# Mutating a nanobody against the toxin RelE

The target was the addiction module toxin RelE from Campylobacterales: MPFKIQYYPEVFEDLEALSDDEFLEVDAYIEKLKVNPFLVSLPLENLGDNLLSECRKIYIANATIRMVIRVKNNEIQIVELIAVGPRAGGIVYDEAYRRLVDSGIGL

The starting nanobody, numbered sequentially along its chain: EVQLVESGGGLVQPGGSLRLSCAASGFTFGDYYMSWVRQAPGKGLEWVSYIRAKSGVTNYADSVKGRFTISRDNSKNTLYLQMNSLRAEDTASYYCARRSKTTGDNDVWGQGTLVTVSS

Computed backbone of the complex, before any changes:
Amino acid sequence: MPFKIQYYPEVFEDLEALSDDEFLEVDAYIEKLKVNPFLVSLPLENLGDNLLSECRKIYIANATIRMVIRVKNNEIQIVELIAVGPRAGGIVYDEAYRRLVDSGIGL
Amino acid sequence: EVQLVESGGGLVQPGGSLRLSCAASGFTFGDYYMSWVRQAPGKGLEWVSYIRAKSGVTNYADSVKGRFTISRDNSKNTLYLQMNSLRAEDTASYYCARRSKTTGDNDVWGQGTLVTVSS
């Protein structure tokens, strides 16, 4: 069964900030995520008990850009795109964490 | 009301050209990625091309690369598809579609415009 893709609200603007080549590579990976997200992503294993430990990463543009996802593989198969952006300084992971916290508050 | 209305289809000879237009209304056009999708008689839907919300980044199905050009004019709320070097296999109804900001799938469709390439 193919996975459905859901963007976190901020991801649209993340995608708009990418260069042409970066966006095309991200878009190609999104198509692969629909088929099998576990074959094309790596877990974020060294993060302890924080919300990012449930997430996976994908290297984009010679590892200068990261896509952070979460896979829900229950009765509904969903890949949540949480953040896409520069890896430098851990910015993409800080944003991903913030977005997960904000969504968990429910307000 | 959100609407997409295609125009510019018609009968054309192989090797010819057509320019399709899609007039958008009822939403902030410049905020959405837009797509062209086609359906040949008796066939399923085939994605043709998309363009990012900013004018610039485009992508094409292999079957149309180098022959078709997608573009947009956000000041006129209009999407375009320039089709050159048309072939019989390009015969289809062509649909303009808006990509969802939350899924990336198409969520609003036009009624389509028919392109017939006669051999």

All structures and outcomes here were computed, and none was tested experimentally.

## Y33W and K101R

Together, Y33W and K101R were predicted to benefit binding. In CDR1, the larger Trp33 kept tyrosine's contacts with the target's Phe12, Glu16 and Phe23 and also reached Leu15. In CDR3, Arg101 lay against Phe12 as lysine had. Fuller coverage of this hydrophobic patch may have helped, though neither mutation was tried alone. This design became the parent sequence, which only an improvement could replace.

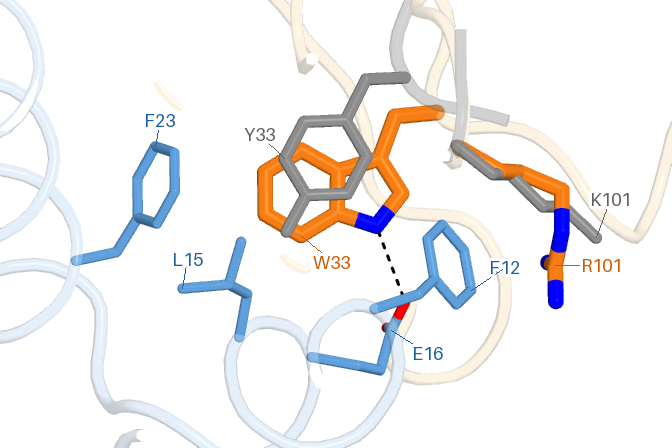
Y33W and K101R beside the target's Phe12, Leu15, Glu16 and Phe23, with old side chains gray, new ones orange and target residues blue. Only one of the repeated predictions is pictured each time, with dashes for its possible hydrogen bonds; the description keeps to bonds found in a majority of the models.

## V57R

With V57R, predicted affinity rose above that of the parent sequence. In CDR2, valine had merely rested against the target's Asp20, whereas arginine formed a salt bridge with it. A positive charge probably suited this acidic spot, and the mutation was kept.

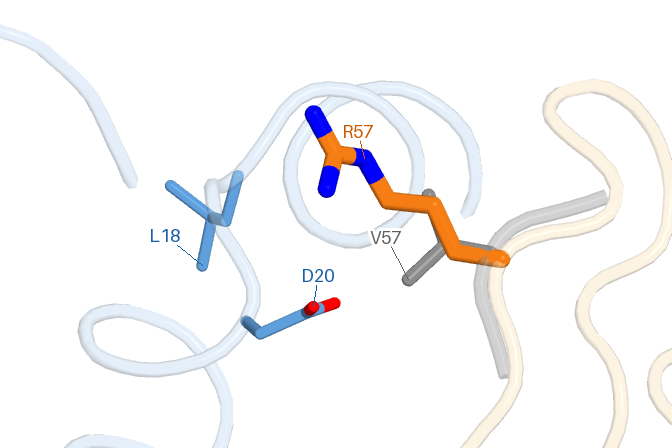
V57R with the target's Leu18 and Asp20.

## T103I and D105R

The predicted effect of T103I and D105R was strongly unfavorable. Like threonine, CDR3's Ile103 only grazed the target strand around Ile5 and Tyr7. Arg105, however, gave up aspartate's salt bridge to the target's Lys34 and put like charges near each other, a plausible cause of the decline.

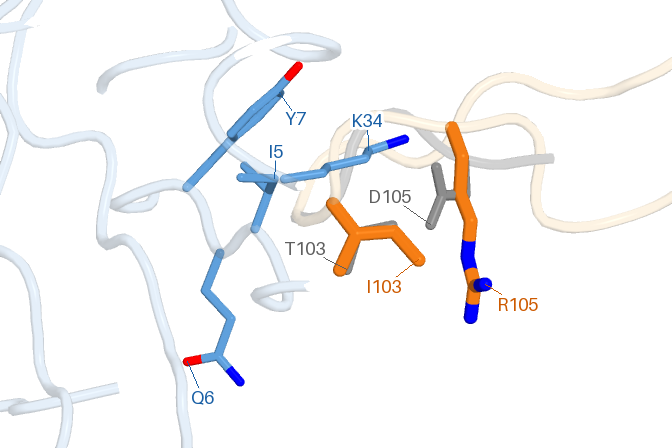
T103I and D105R with the target's Ile5, Gln6, Tyr7 and Lys34.

## R101K and D105S

The design with R101K and D105S looked, in the model, like a worse binder than the parent sequence. Lys101 still leaned on the target's Phe12, but Ser105 found no lasting partner. The missing salt bridge to Lys34 was again a suspect, although the return to lysine could have contributed.

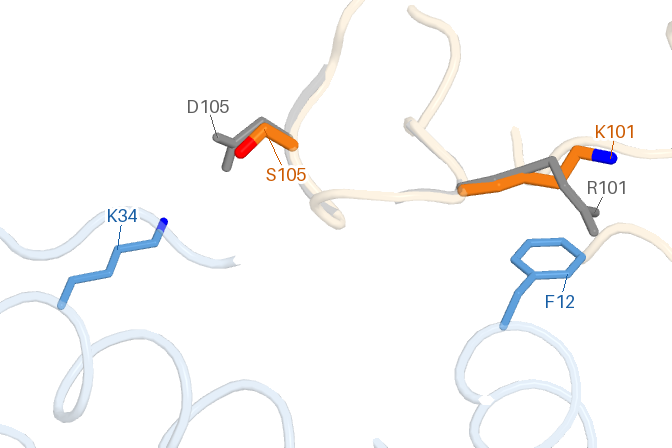
R101K and D105S with the target's Phe12 and Lys34.

## G104M

G104M severely impaired predicted binding. Glycine had only brushed the target's Tyr7, while methionine nestled against Tyr7, Phe12 and Leu15. Yet the backbone hydrogen bond between the binder's Thr102 and Tyr7 disappeared. The added bulk may have pushed CDR3 off the target strand, costing more than the new packing repaid.

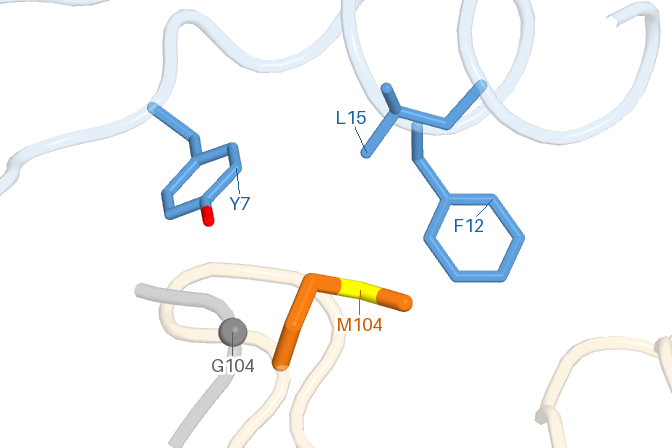
G104M with the target's Tyr7, Phe12 and Leu15.

## T102R

The nanobody bearing T102R was predicted to engage RelE about as tightly as the parent sequence. Arg102 lost a hydrogen bond to the target's Gln6 but kept the backbone pairing with Tyr7, which suggested that the main chain mattered most here.

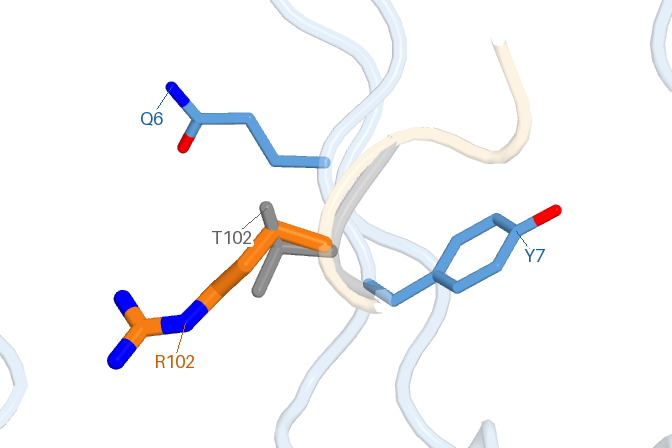
T102R with the target's Gln6 and Tyr7.

## W33V and T103I

As far as predicted binding went, W33V with T103I was neutral. Valine gave up tryptophan's packing on the target's Phe12 and its hydrogen bond to Glu16, while Ile103 stayed peripheral. New contacts may have compensated, including a backbone hydrogen bond from the binder's Gly104 to the target's Ile5.

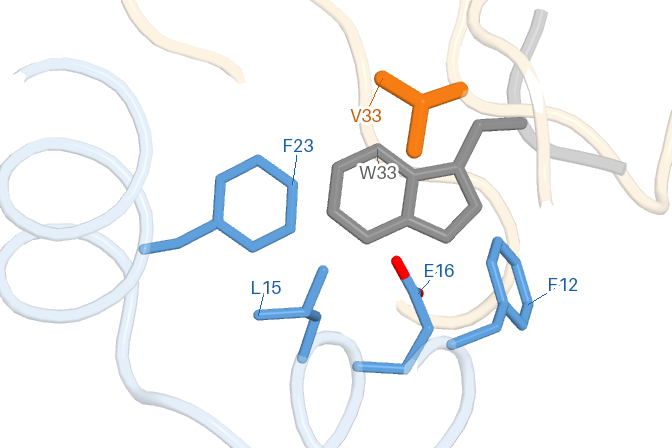
W33V with the target's Phe12, Leu15, Glu16 and Phe23.

## R57I and R101P

For the design with R57I and R101P, predicted affinity fell sharply. Ile57 touched the target's Asp20 but could no longer form a salt bridge. Pro101 still met Phe12, though proline restricts the backbone and may have strained CDR3. Either mutation could have been responsible.

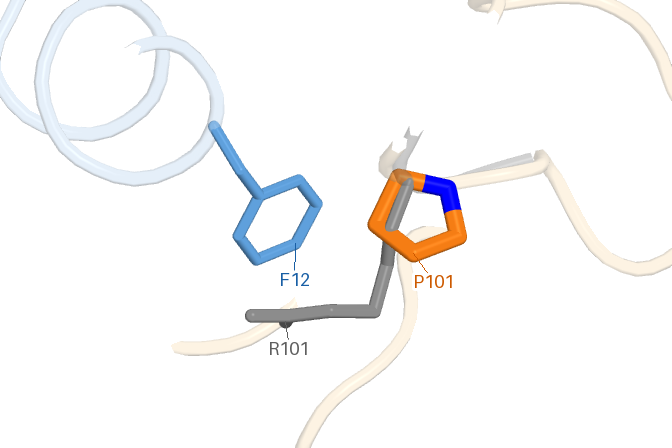
R101P with the target's Phe12.

## R52W

R52W had a strongly unfavorable effect on computed binding. In CDR2, Arg52 had hydrogen-bonded to the target's backbone at Leu15, Glu16, Leu18 and Ser19, where a helix ends, and formed a salt bridge with Asp20. Tryptophan offered only packing against Leu15, Glu16 and Phe23. Exposed carbonyls at a helix end suit a positively charged hydrogen-bond donor, which likely explained the loss.

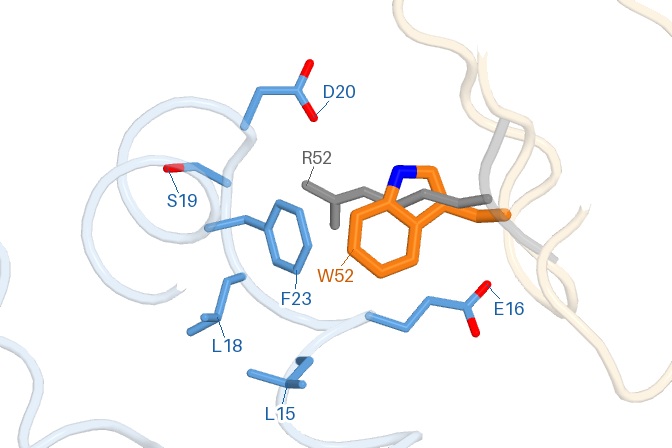
R52W with the target's Leu15, Glu16, Leu18, Ser19, Asp20 and Phe23.

## R52Y and R57K

The design combining R52Y and R57K looked like a far worse binder in the prediction. Tyr52 simply lay against the target's Glu16. Lys57 reached the backbone of Leu18, but neither residue retained a salt bridge to Asp20. Lysine nearby apparently could not replace the arginine network.

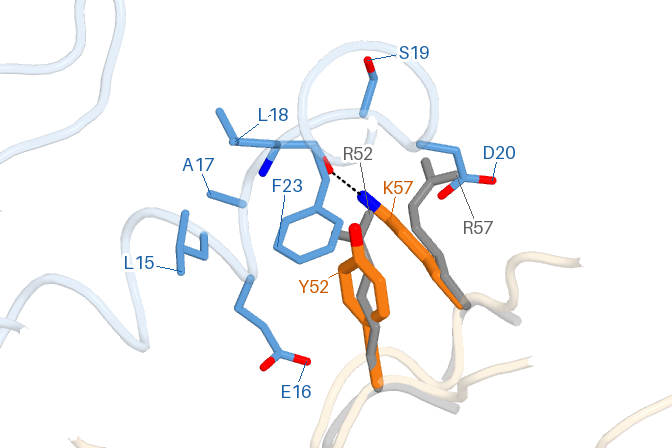
R52Y and R57K with the target's Leu15 through Asp20 and Phe23.

## A53S and S55H

Predicted binding was impaired by A53S with S55H. In CDR2, Ser53 hydrogen-bonded to the target's Glu16, as alanine's backbone had. His55 lost the hydrogen bonds that serine had made to the same glutamate, perhaps because its ring fitted the turn poorly.

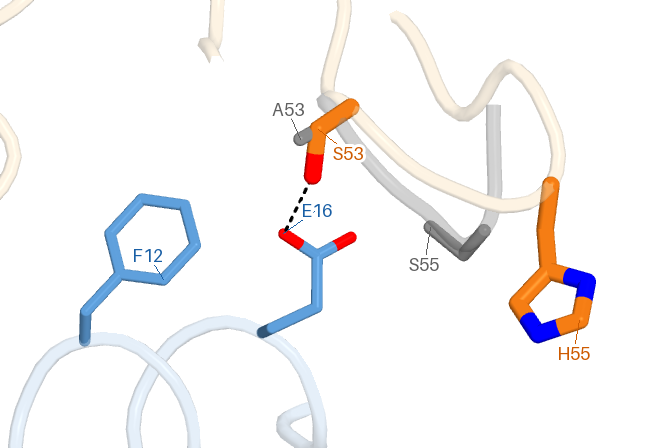
A53S and S55H with the target's Phe12 and Glu16.

## S100D and R101P

The nanobody bearing S100D and R101P was expected to engage RelE less tightly than the parent sequence. Asp100 lost serine's faint contact with the target's Tyr7, and Pro101 remained against Phe12. These small shifts explained little, although proline had now appeared twice in a weaker prediction.

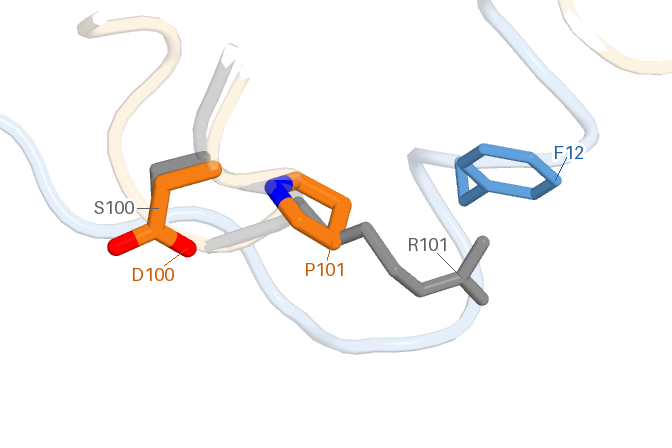
S100D and R101P with the target's Phe12.

## D31S and A53I

D31S and A53I together were beneficial for predicted binding. In CDR1, Ser31 stayed at the fringe of the target's Phe12, like aspartate before it. Ile53 kept the backbone hydrogen bond to Glu16 and added packing against Phe12, a natural partner for a hydrophobic side chain. The binder's Trp33 also reached the target's Tyr7, and framework Trp47 reached Leu24. Better packing was a likely explanation, though serine's share was unknown. Both mutations joined the parent sequence.

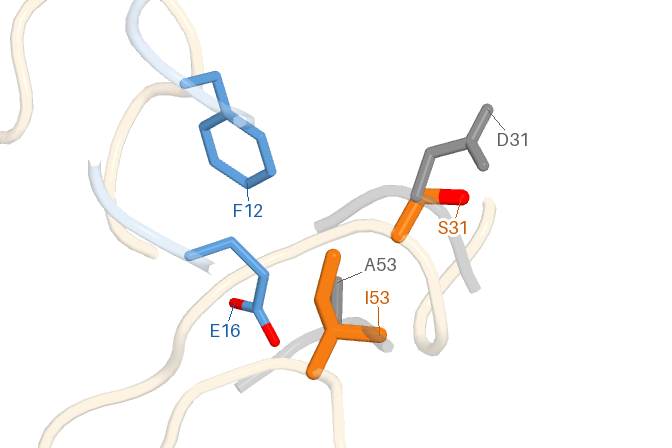
D31S and A53I with the target's Phe12 and Glu16.

## T103I

With T103I alone, predicted affinity fell. Both side chains only skimmed the target's Ile5, Gln6 and Tyr7. The binder's Gly104 gained hydrogen bonds, but Trp33 lost the target's Tyr7 and Ile53 lost its bond to Glu16, hinting at an unhelpful shift across the interface.

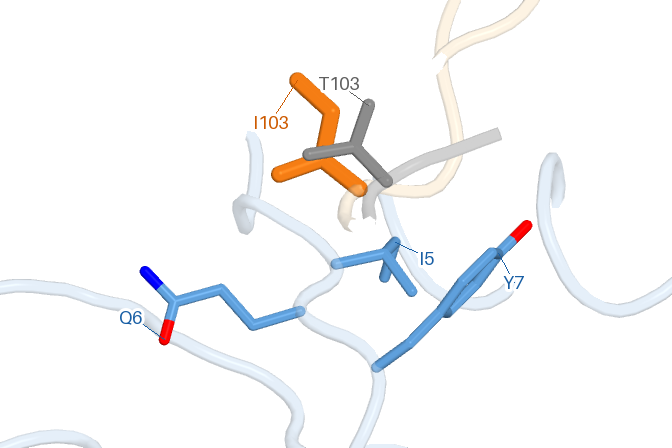
T103I with the target's Ile5, Gln6 and Tyr7.

## K54H

The predicted effect of K54H was neutral. This CDR2 position held the target's Glu16 through a backbone hydrogen bond, which histidine preserved, so the side chain probably mattered little.

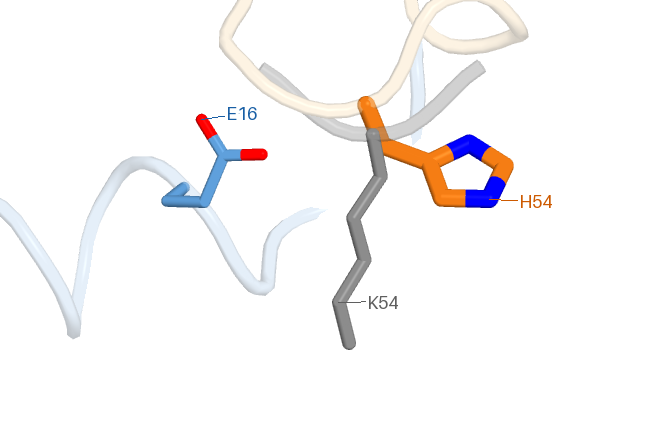
K54H with the target's Glu16.

## R52F and R57I

The design with R52F and R57I looked like a far worse binder, and its position on RelE could not be modelled reliably. In the parent sequence, Arg52 had gripped the target's helix end and Asp20, while Arg57 had shifted to the backbone of Glu16. Neither hydrophobic replacement could supply those polar bonds.

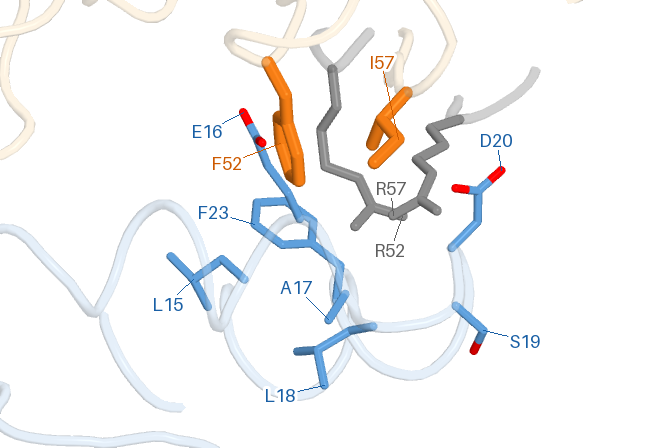
R52F and R57I with the target's Leu15 through Asp20 and Phe23.

## G30S and Y50L

Predicted binding was essentially unchanged by G30S with Y50L. Position 30 in CDR1 made no persistent contact either way. In CDR2, Tyr50 had only grazed the target's Phe23 and Asp27, and leucine settled against Phe23. That gain may have been offset by the binder's Trp33 losing the target's Tyr7.

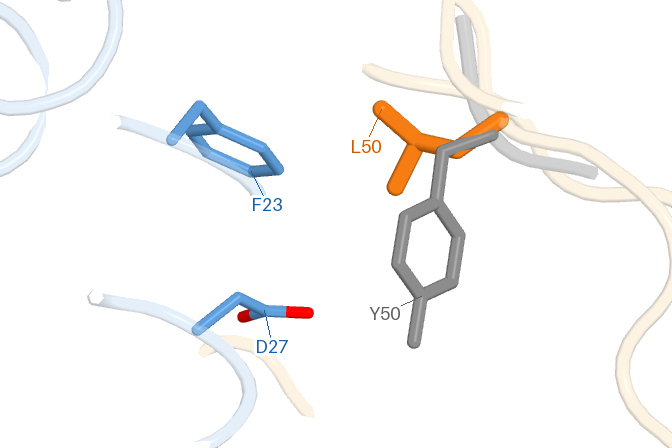
Y50L with the target's Phe23 and Asp27.

## I53V

The nanobody bearing I53V was predicted to hold RelE less tightly than the parent sequence. Valine kept isoleucine's contacts with the target's Phe12 and Glu16, but the binder's Trp33 and Arg52 stopped packing against Glu16. Being one carbon smaller, valine may have filled the space less snugly.

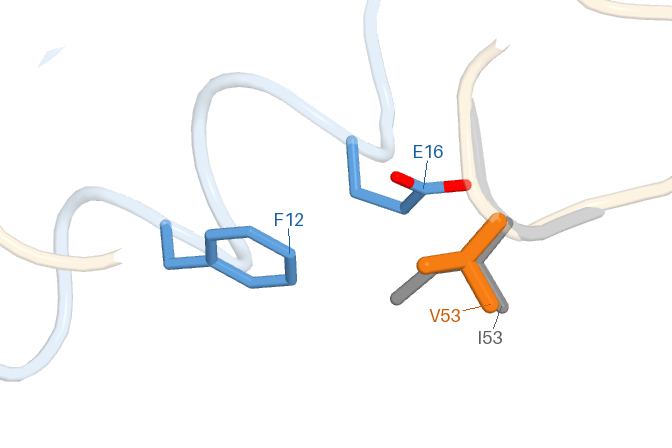
I53V with the target's Phe12 and Glu16.

## I53F and T102H

As far as predicted binding went, I53F with T102H was highly detrimental. Phe53 kept isoleucine's contacts and added packing on the target's Glu16, while His102 kept the pairing with Tyr7 but lost Gln6. The binder's Trp33 lost packing on Tyr7 and Glu16, and Trp47 left Leu24. The phenyl ring may have been too bulky, though histidine could share the blame.

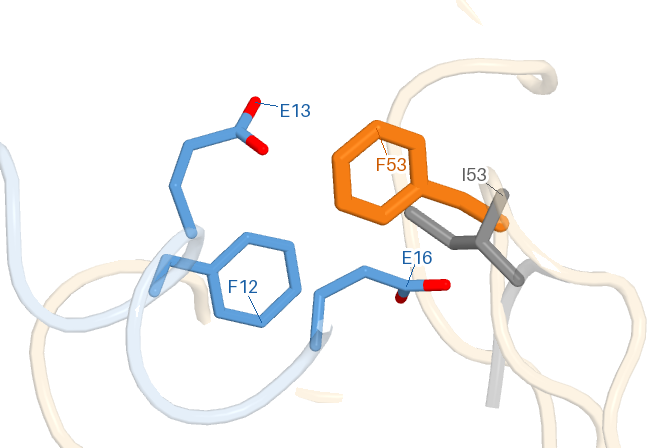
I53F with the target's Phe12, Glu13 and Glu16.

## The final design

The best design carried D31S, Y33W, A53I, V57R and K101R. It was predicted to bind far better than the starting nanobody, with a confidently modelled interface.

Its sequence: EVQLVESGGGLVQPGGSLRLSCAASGFTFGSYWMSWVRQAPGKGLEWVSYIRIKSGRTNYADSVKGRFTISRDNSKNTLYLQMNSLRAEDTASYYCARRSRTTGDNDVWGQGTLVTVSS

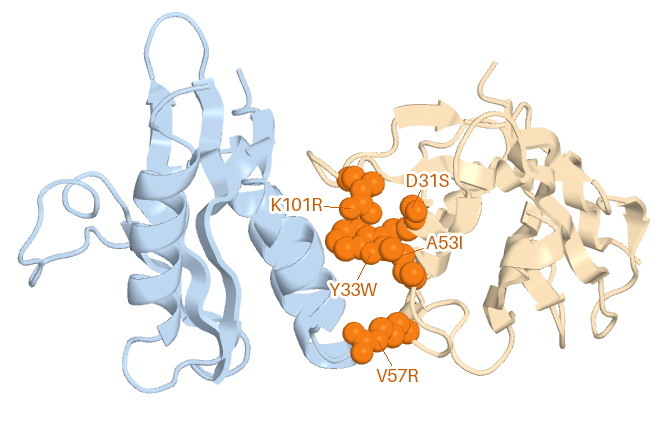
The whole final complex, with RelE pale blue, the nanobody pale orange and side chains that differ from the start as orange spheres.

## What RelE wants from a binder

Above all, the predictions favored arginine at binder position 52, bonding to the target's backbone from Leu15 to Ser19 and pairing with Asp20. Every design with an aromatic residue there fared far worse. Arginine was also favored at 57, within reach of the same acidic patch.

On the hydrophobic surface around the target's Phe12, Leu15 and Phe23, the predictions favored a close fit. Isoleucine at binder position 53 beat valine, and the design with phenylalanine did badly. Trp33 covered this surface broadly, although valine was tolerated there alongside T103I.

In CDR3, the favored arrangement kept the backbone of position 102 paired with the target's Tyr7, with Thr103 and a small Gly104 beside it. Asp105 paired with the target's Lys34, and Arg99, never varied, with Asp27. The predictions argued against bulk at 104 and, less firmly because those mutations came in pairs, against proline at 101, histidine at 55 or losing the negative charge at 105. The substitutions tried at 30, 50 and 54, and arginine at 102, made little predicted difference.